Designing a nanobody against Immunity protein 50

How does a binder grip a surface where charged and greasy groups lie side by side? The site on Immunity protein 50 from Cystobacter fuscus combines aspartate-rich loops with strands bearing aliphatic, aromatic and charged side chains. Covering nonpolar groups generally pays, but taking water away from a charge is costly unless a partner replaces it.

Target sequence: MDWVDLLDKTVFLRKLYPVAPSLRKVRLLEVGLLADDGDTVSIRFDLNDFPVAPPPKWIKACANTAQVRLLCIGVLGLELRGWTSNIIADIDIARSEEKGLIVTASAEGVRFRGVFEFIWVDAVSGYTQNLKEGQAHGSA

Starting nanobody: DVQLQESGGGLVQAGGSLRLSCAASGSNTEFYQWGWWRQAPGKEREFVARIYPNGNTKLADSVKGRFTISIDSAENTLALQMNRLKPEDTAVYYCFARNSDAYWGQGTQVTVSS

Predicted complex (target, then binder):
């Protein structure tokens, strides 16, 4: 069972990725606490895999990166320890033994864990990242 | 462009019941949260109840067992049944809905007299 099978609003994501993309070593960009409704957390991250058949408007915009924004709705528990710039995390999404869905993001010096009633795919967007000069073999 | 229209507020004696309704209209009424908040004079706005698309509900502890929240999907209407009302329930009740944006109704007054 792929992590996408645990989410709602997945039609567009599944169209782009017939096999669920890897959530290992993805760039975590944002964890948003949506305080005005009191129990939603947004999580935004880049995927390492770009779709084989991207939408035409991504091609026209010269997109090279796919980004996912999840809305994690109905907070049952929430922990965040540490935060830094340029977070490369392993994200895991699983059904809880007790109730709900567990989302974790783990990186050096950063640990996120949330438990939620359900998760919507809020957006999947394509954009252009500057690739650094020196992306030569053996760098980084 | 979403509009929320509350109805059903009024004056009621302690122990009585009221049913609030919130009708949603507009271009995007597929909400991932829909619910009620209230604000008494001189106090901060507080959560009352919400319902999610999967039918699960959440109620504030202060109203559990007395209030029930439901959706009529055919009429796109949210309801709050309020039973065994107490003077402490006196407040303006606001309908709240969220999709990519947040929407609030104008509020409806509920007054519970002793």
């Amino acid at each position: 069972m792929d992590w996408v099978d645990l989410l709602d609003k997945t039609v567009f994501l599944r169209k782009l990725y017939p096999v669920a993309p890897s959530l290992r070593k993805v760039r975590l960009l944002e964890v948003g606490l949506l305080a005005d409704d009191g129990d939603t957390v947004s999580i935004r991250f880049d995927l390492n895999d770009f779709p084989v058949a991207p939408p035409p408007k991504w091609i026209k915009a010269c997109a090279n990166t796919a980004q996912v924004r999840l809305l994690c709705i109905g907070v049952l528990g929430l922990e965040l320890r540490g935060w830094t710039s340029n977070i490369i995390a392993d994200i895991d999404i699983a059904r809880s033994e007790e109730k709900g869905l567990i989302v974790t993001a783990s990186a050096e010096g950063v640990r996120f864990r949330g438990v939620f009633e359900f998760i919507w795919v809020d957006a999947v967007s394509g954009y252009t990242q500057n690739l650094k000069e020196g992306q030569a073999h053996g760098s980084a | 462009d979403v509009q929320l229209q509350e109805s059903g507020g009024g004056l009621v004696q302690a122990g009585g019941s009221l049913r609030l309704s919130c009708a949603a209209s507009g271009s995007n009424t597929e909400f991932y949260q829909w619910g009620w908040w209230r604000q008494a004079p001189g106090k901060e706005r507080e959560f009352v109840a919400r319902i999610y698309p999967n039918g699960n509900t959440k109620l504030a502890d202060s109203v559990k067992g007395r209030f029930t929240i439901s959706i009529d999907s055919a009429e796109n209407t949210l309801a709050l049944q309020m039973n065994r009302l107490k003077p402490e329930d006196t407040a303006v009740y606001y309908c709240f809905a969220r999709n990519s944006d947040a929407y609030w109704g104008q509020g409806t007054q509920v007054t519970v007299s002793s």

All structures and binding effects here are computed, not measured. Numbering is sequential along each chain and follows no antibody scheme. Each design is made from and compared with the running best, initially the starting nanobody.

1. What happens with leucine in place of Tyr32 in CDR1 and histidine in place of Arg50 in CDR2? Result: the design ranks worse. Tyr32 lies against target Thr40, Leu71, Ile73 and Trp120, while Arg50 forms a salt bridge with target Asp39. The mutant has no reliable pose, and either the lost ring or the lost charge could be responsible.

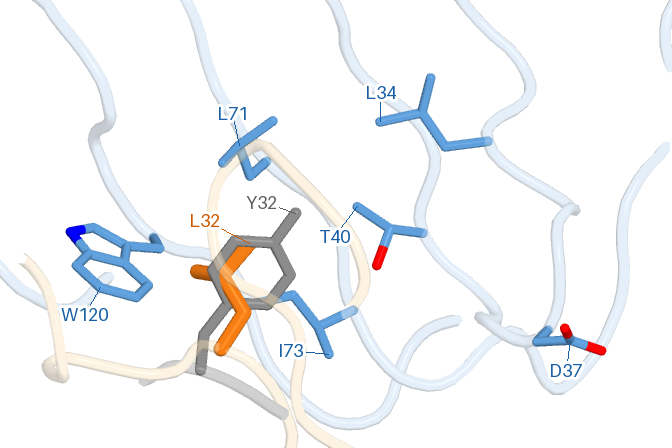
Leucine in place of Tyr32 near target Leu71, Ile73 and Trp120, with the old side chain gray, the new one orange and target residues blue. These views use one predicted model apiece and draw its polar contacts as dashes; the discussion ignores those that don't recur across predictions.

2. How does asparagine in place of Tyr52 in CDR2 fare? Result: it is disfavored by the calculation. The tyrosine hydrogen-bonds to target Asp39 and covers target Ile73, Gly74, Glu117 and Phe118. The new contacts are uncertain, but a small polar amide probably suits the greasy part of this patch poorly.

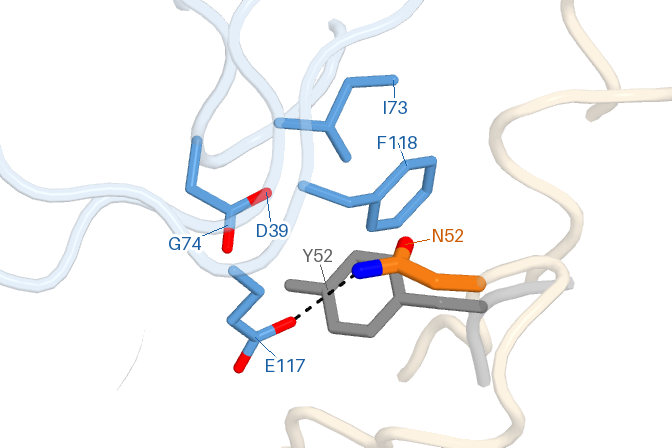
Asparagine in place of Tyr52, with target Asp39, Ile73 and Phe118.

3. What about isoleucine in place of Pro53 and serine in place of Asn56, both in CDR2? Result: the pair ranks better and becomes the running best. Isoleucine keeps proline's contact with target Phe118, though not Trp120, and serine preserves the hydrogen bond to target Glu117. Binder Asn54 now reaches target Glu117 and Phe118, suggesting a better-seated loop, but neither mutation can be credited alone.

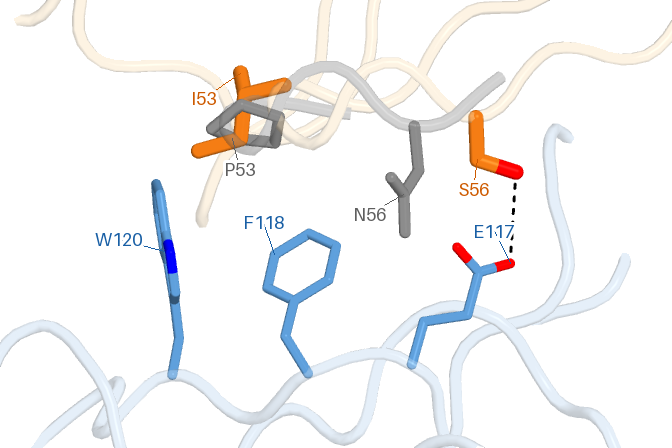
Isoleucine in place of Pro53 and serine in place of Asn56, with target Glu117, Phe118 and Trp120.

4. What does leucine in place of Tyr52 do? Result: it gives a better predicted binder and is carried forward. Leucine gives up hydrogen bonding to target Asp39 but still meets target Ile73 and Phe118, and binder Lys58 now pairs with that aspartate. Set beside asparagine, this suggests that nonpolar contact matters more here than a hydrogen bond.

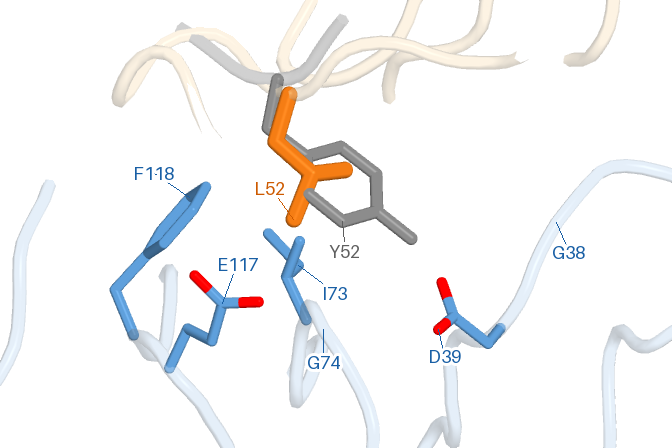
Leucine in place of Tyr52, with target Asp39, Ile73 and Phe118.

5. How does CDR1 take tryptophan in place of Glu30 and lysine in place of Tyr32? Result: the design ranks far worse. Glu30's salt bridge to target Lys9 is no longer possible, and a charge replaces the ring lying against target Leu71, Ile73, Phe118 and Trp120. Both changes look costly, though no dependable structure shows how.

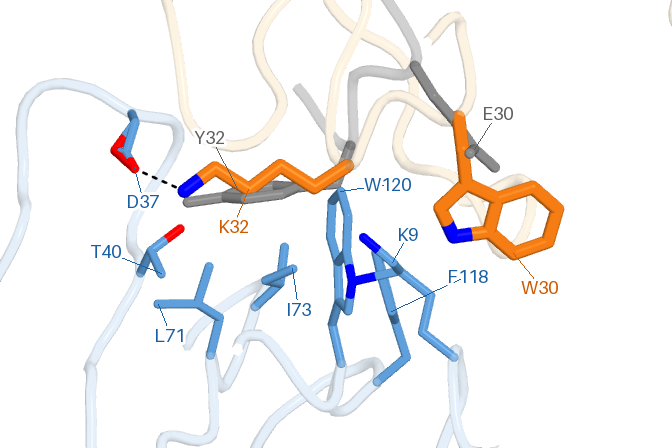
Tryptophan in place of Glu30 and lysine in place of Tyr32, with target Lys9, Ile73 and Trp120.

6. What follows from aspartate in place of Glu30 and, in CDR3, glycine in place of Ala102? Result: the calculation disfavors the pair. Aspartate retains the salt bridge to target Lys9, and glycine loses only a glancing contact with target Asp37. These contacts do not explain the decline.

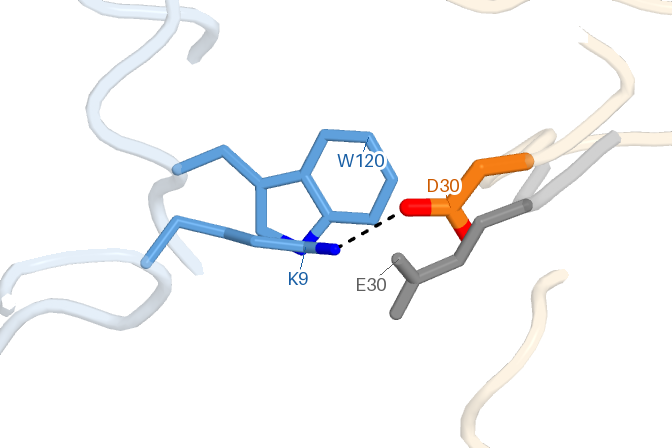
Aspartate in place of Glu30, with target Lys9 and Trp120.

7. What if CDR3 carries tyrosine in place of Arg98 and aspartate in place of Asn99? Result: this is a far poorer predicted binder. Arg98 forms a salt bridge with target Asp37, whereas Asn99 only brushes target Leu71 and Trp120. The mutant cannot be placed reliably; removing a positive charge and adding a negative one plausibly works against this acidic site.

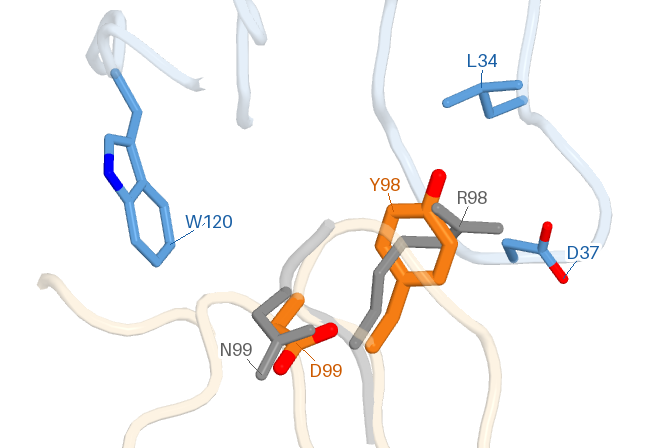
Tyrosine in place of Arg98 and aspartate in place of Asn99, with target Leu34, Asp37 and Trp120.

8. How does tyrosine in place of Arg50 compare? Result: it is strongly disfavored. No clear binding arrangement emerges, but this lone mutation isolates the arginine's importance. A neutral ring cannot reproduce its salt bridge to target Asp39 and may also fit poorly.

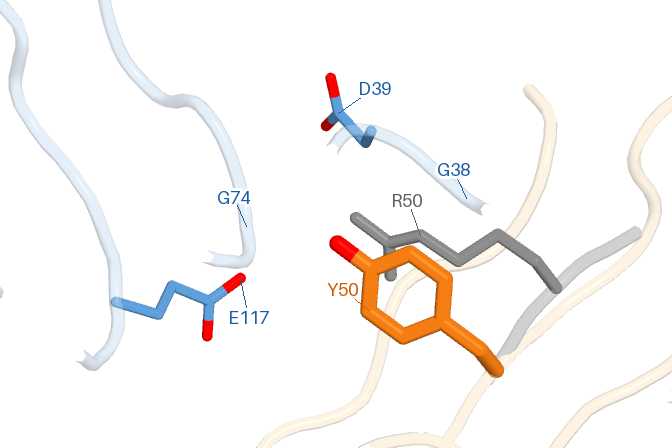
Tyrosine in place of Arg50, with target Asp39 and Glu117.

9. What comes of glutamate in place of Tyr32 and glycine in place of Ser56? Result: the design ranks far worse. Glycine lacks the hydroxyl that bonds to target Glu117, and glutamate would bring a charge to the nonpolar patch around target Ile73. The pose is unresolved, but together with the lysine design this hints that position 32 tolerates charge badly.

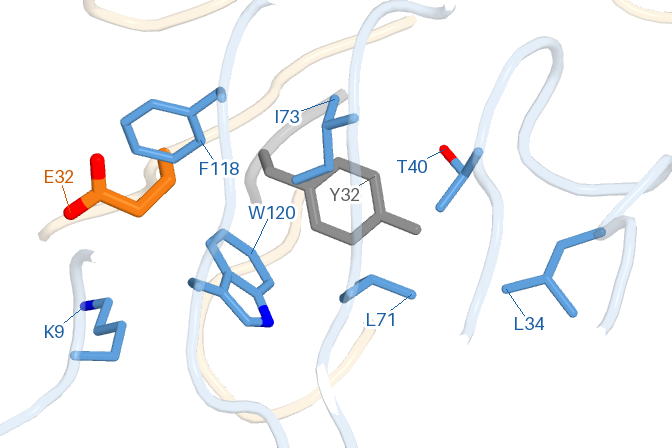
Glutamate in place of Tyr32, with target Leu71, Ile73, Phe118 and Trp120.

10. What about aspartate in place of Glu30, proline in place of Tyr32 and, in CDR3, isoleucine in place of Ser100? Result: the calculation favors the trio, which becomes the running best. Asp30 pairs with target Lys9 and also touches target Trp120. Proline still meets target Ile73, Phe118 and Trp120, so an aromatic ring is not essential there. Ile100 trades a hydrogen bond to target Asp122 for packing against target Arg69 and Leu71. Added nonpolar contact may help, though the contributions cannot be separated.

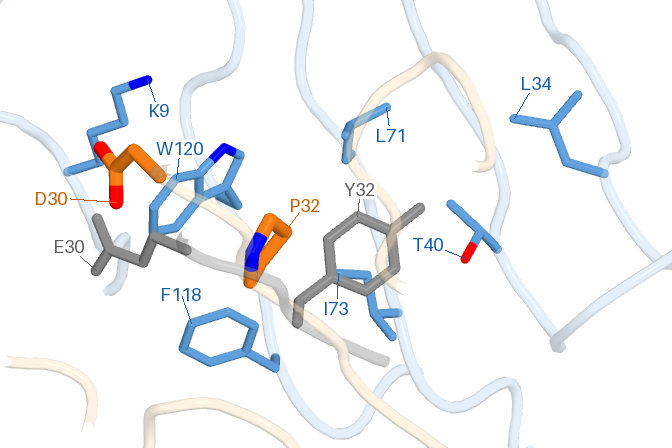
Proline in place of Tyr32 and aspartate in place of Glu30, with target Lys9, Ile73, Phe118 and Trp120.

11. How do asparagine in place of Lys58 in CDR2 and glutamate in place of Ile100 fare? Result: predicted binding is far poorer. The mutations remove a salt bridge to target Asp39 and the nonpolar side chain beside target Arg69 and Leu71. With no trustworthy pose, one possible cause is a more negative binder facing an acidic surface.

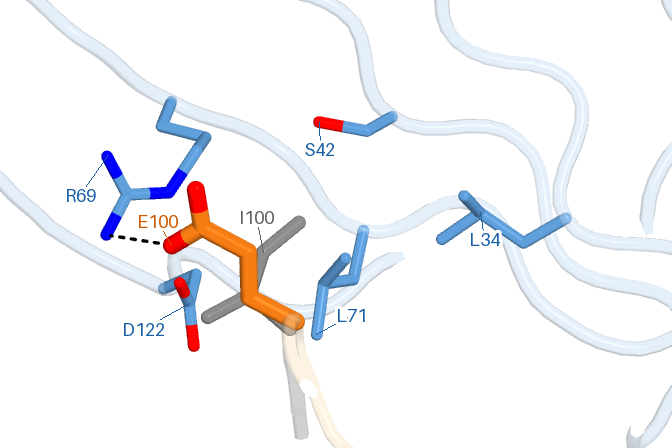
Glutamate in place of Ile100, with target Arg69, Leu71 and Asp122.

12. What happens with leucine in place of Gln33 in CDR1 and phenylalanine in place of Leu52? Result: the design ranks better, and both are carried forward. Position 33 exchanges a hydrogen bond to target Thr40 for contact with target Asp37. Phe52 spreads beyond target Ile73 and Phe118 to Asp39, Gly74 and Glu117. The broader packing may outweigh the accompanying loss of binder Lys58's salt bridge.

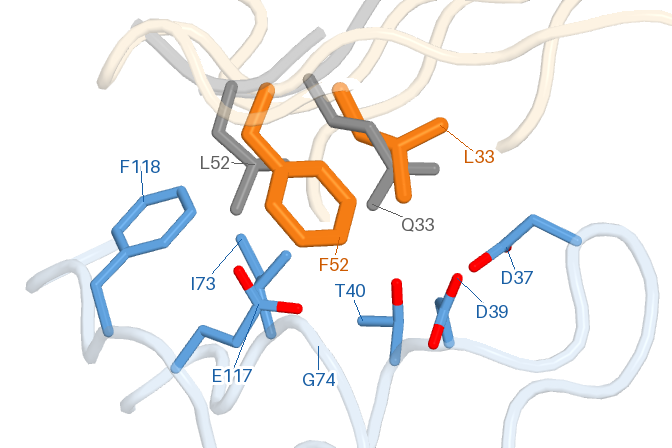
Phenylalanine in place of Leu52 and leucine in place of Gln33, with target Asp37, Ile73 and Phe118.

13. What if CDR2 has leucine in place of Phe52 and phenylalanine in place of Asn54? Result: this better predicted binder becomes the running best. Leu52 keeps contact with target Ile73, Glu117 and Phe118, while position 54 stays against target Phe118 and now reaches target Asp8. Binder Leu33 also gains contact with target Asp39 and Ile73. The side chains may fit better as a group, so leucine alone need not beat phenylalanine at 52.

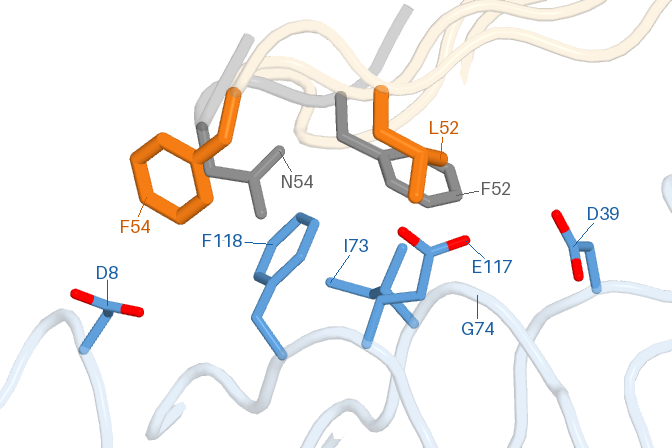
Leucine in place of Phe52 and phenylalanine in place of Asn54, with target Asp8, Ile73 and Phe118.

14. What follows from asparagine in place of Asp30, tyrosine in place of Leu33 and lysine in place of Arg50? Result: the calculation strongly disfavors the set. Asn30 merely grazes target Lys9, losing the salt bridge, and Tyr33 loses contact with target Ile73. Lysine pairs with target Asp39 but, unlike arginine, not with target Glu117. These losses apparently outweigh new contacts made by binder Phe54 and Ser56.

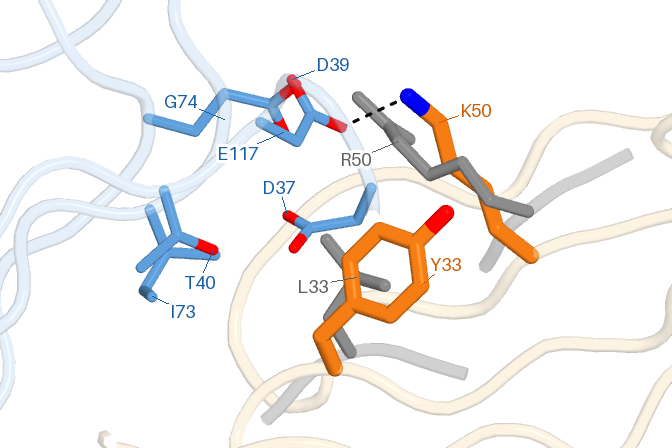
Tyrosine in place of Leu33 and lysine in place of Arg50, with target Asp39, Ile73 and Glu117.

15. How about serine in place of Leu52 and, in CDR3, leucine in place of Phe96? Result: the pair ranks worse. Serine touches target Phe118 but no longer Ile73 or Glu117, and Leu96 lacks the ring's steady contact with target Asp36 and Asp37. The smaller side chains probably leave the interface less well filled.

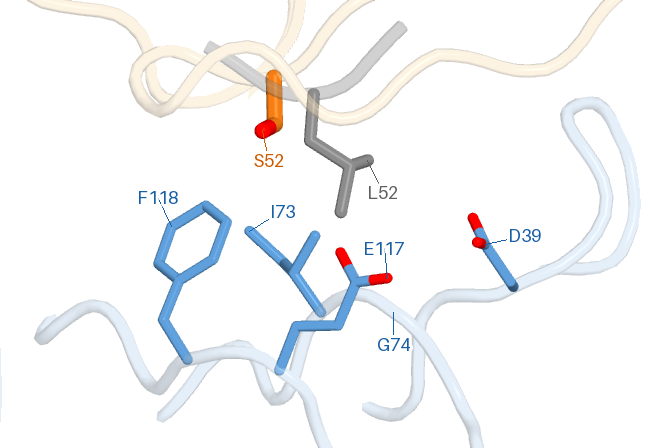
Serine in place of Leu52, with target Ile73, Glu117 and Phe118.

16. What do glycine in place of Ser56 and leucine in place of Ile100 do? Result: they make a poorer predicted binder. Glycine loses the hydrogen bond to target Glu117, and leucine stays against target Arg69 but loses target Asp122. Either the missing hydroxyl or the altered branching could matter.

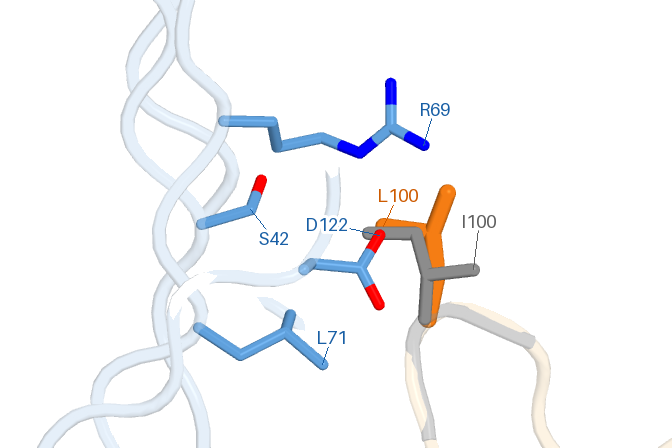
Leucine in place of Ile100, with target Arg69, Leu71 and Asp122.

17. What comes of valine in place of Arg50, serine in place of Arg98 and leucine in place of Ile100? Result: the design ranks far worse. In the running best, Arg50 pairs with target Asp39 and Glu117, Arg98 pairs with target Asp36 and Asp37, and Ile100 rests against target Arg69 and Asp122. The mutant's placement is uncertain, but losing those salt bridges is a likely cause.

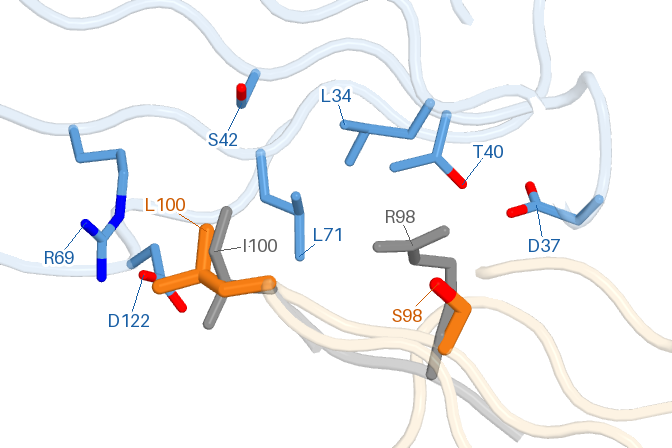
Serine in place of Arg98 and leucine in place of Ile100, laid onto the earlier design's pose, with target Leu34, Asp37 and Arg69.

The overall best is design 13, which ranks far better than the start and has a confidently predicted interface. It differs from the start by carrying Asp30, Pro32, Leu33, Leu52, Ile53, Phe54, Ser56 and Ile100.

Final sequence: DVQLQESGGGLVQAGGSLRLSCAASGSNTDFPLWGWWRQAPGKEREFVARILIFGSTKLADSVKGRFTISIDSAENTLALQMNRLKPEDTAVYYCFARNIDAYWGQGTQVTVSS

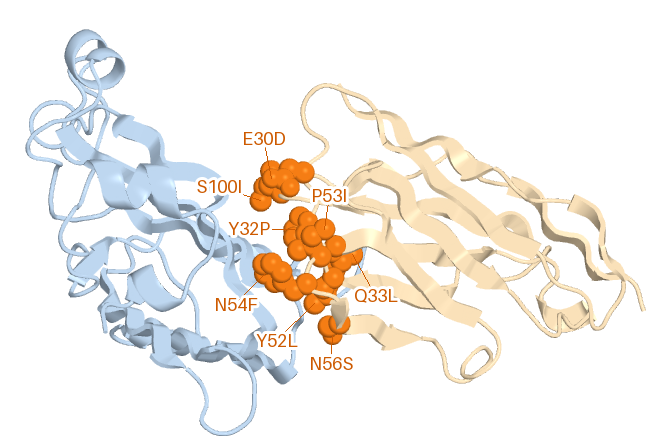
The final complex, with the target pale blue, the binder pale orange and side chains that differ from the start as orange spheres.

What does this target want from a binder? The predictions favor nonpolar contact combined with matched charges. Binder Pro32, Leu33, Leu52, Ile53 and Phe54 together cover target Ile73, Phe118 and Trp120, while binder Phe96 and Ile100 extend the packing. Arginines at binder positions 50 and 98, supported by Lys58, meet target Asp36, Asp37, Asp39 and Glu117. An acid at binder position 30 answers target Lys9, and a small hydrogen-bond donor at 56 suits target Glu117.

The predictions disfavor designs that put a charge at binder position 32, put a small polar residue at 52, or remove the positive partners of the target's acids. Single mutations support this advice at positions 50 and 52; elsewhere it is inferred from combined changes.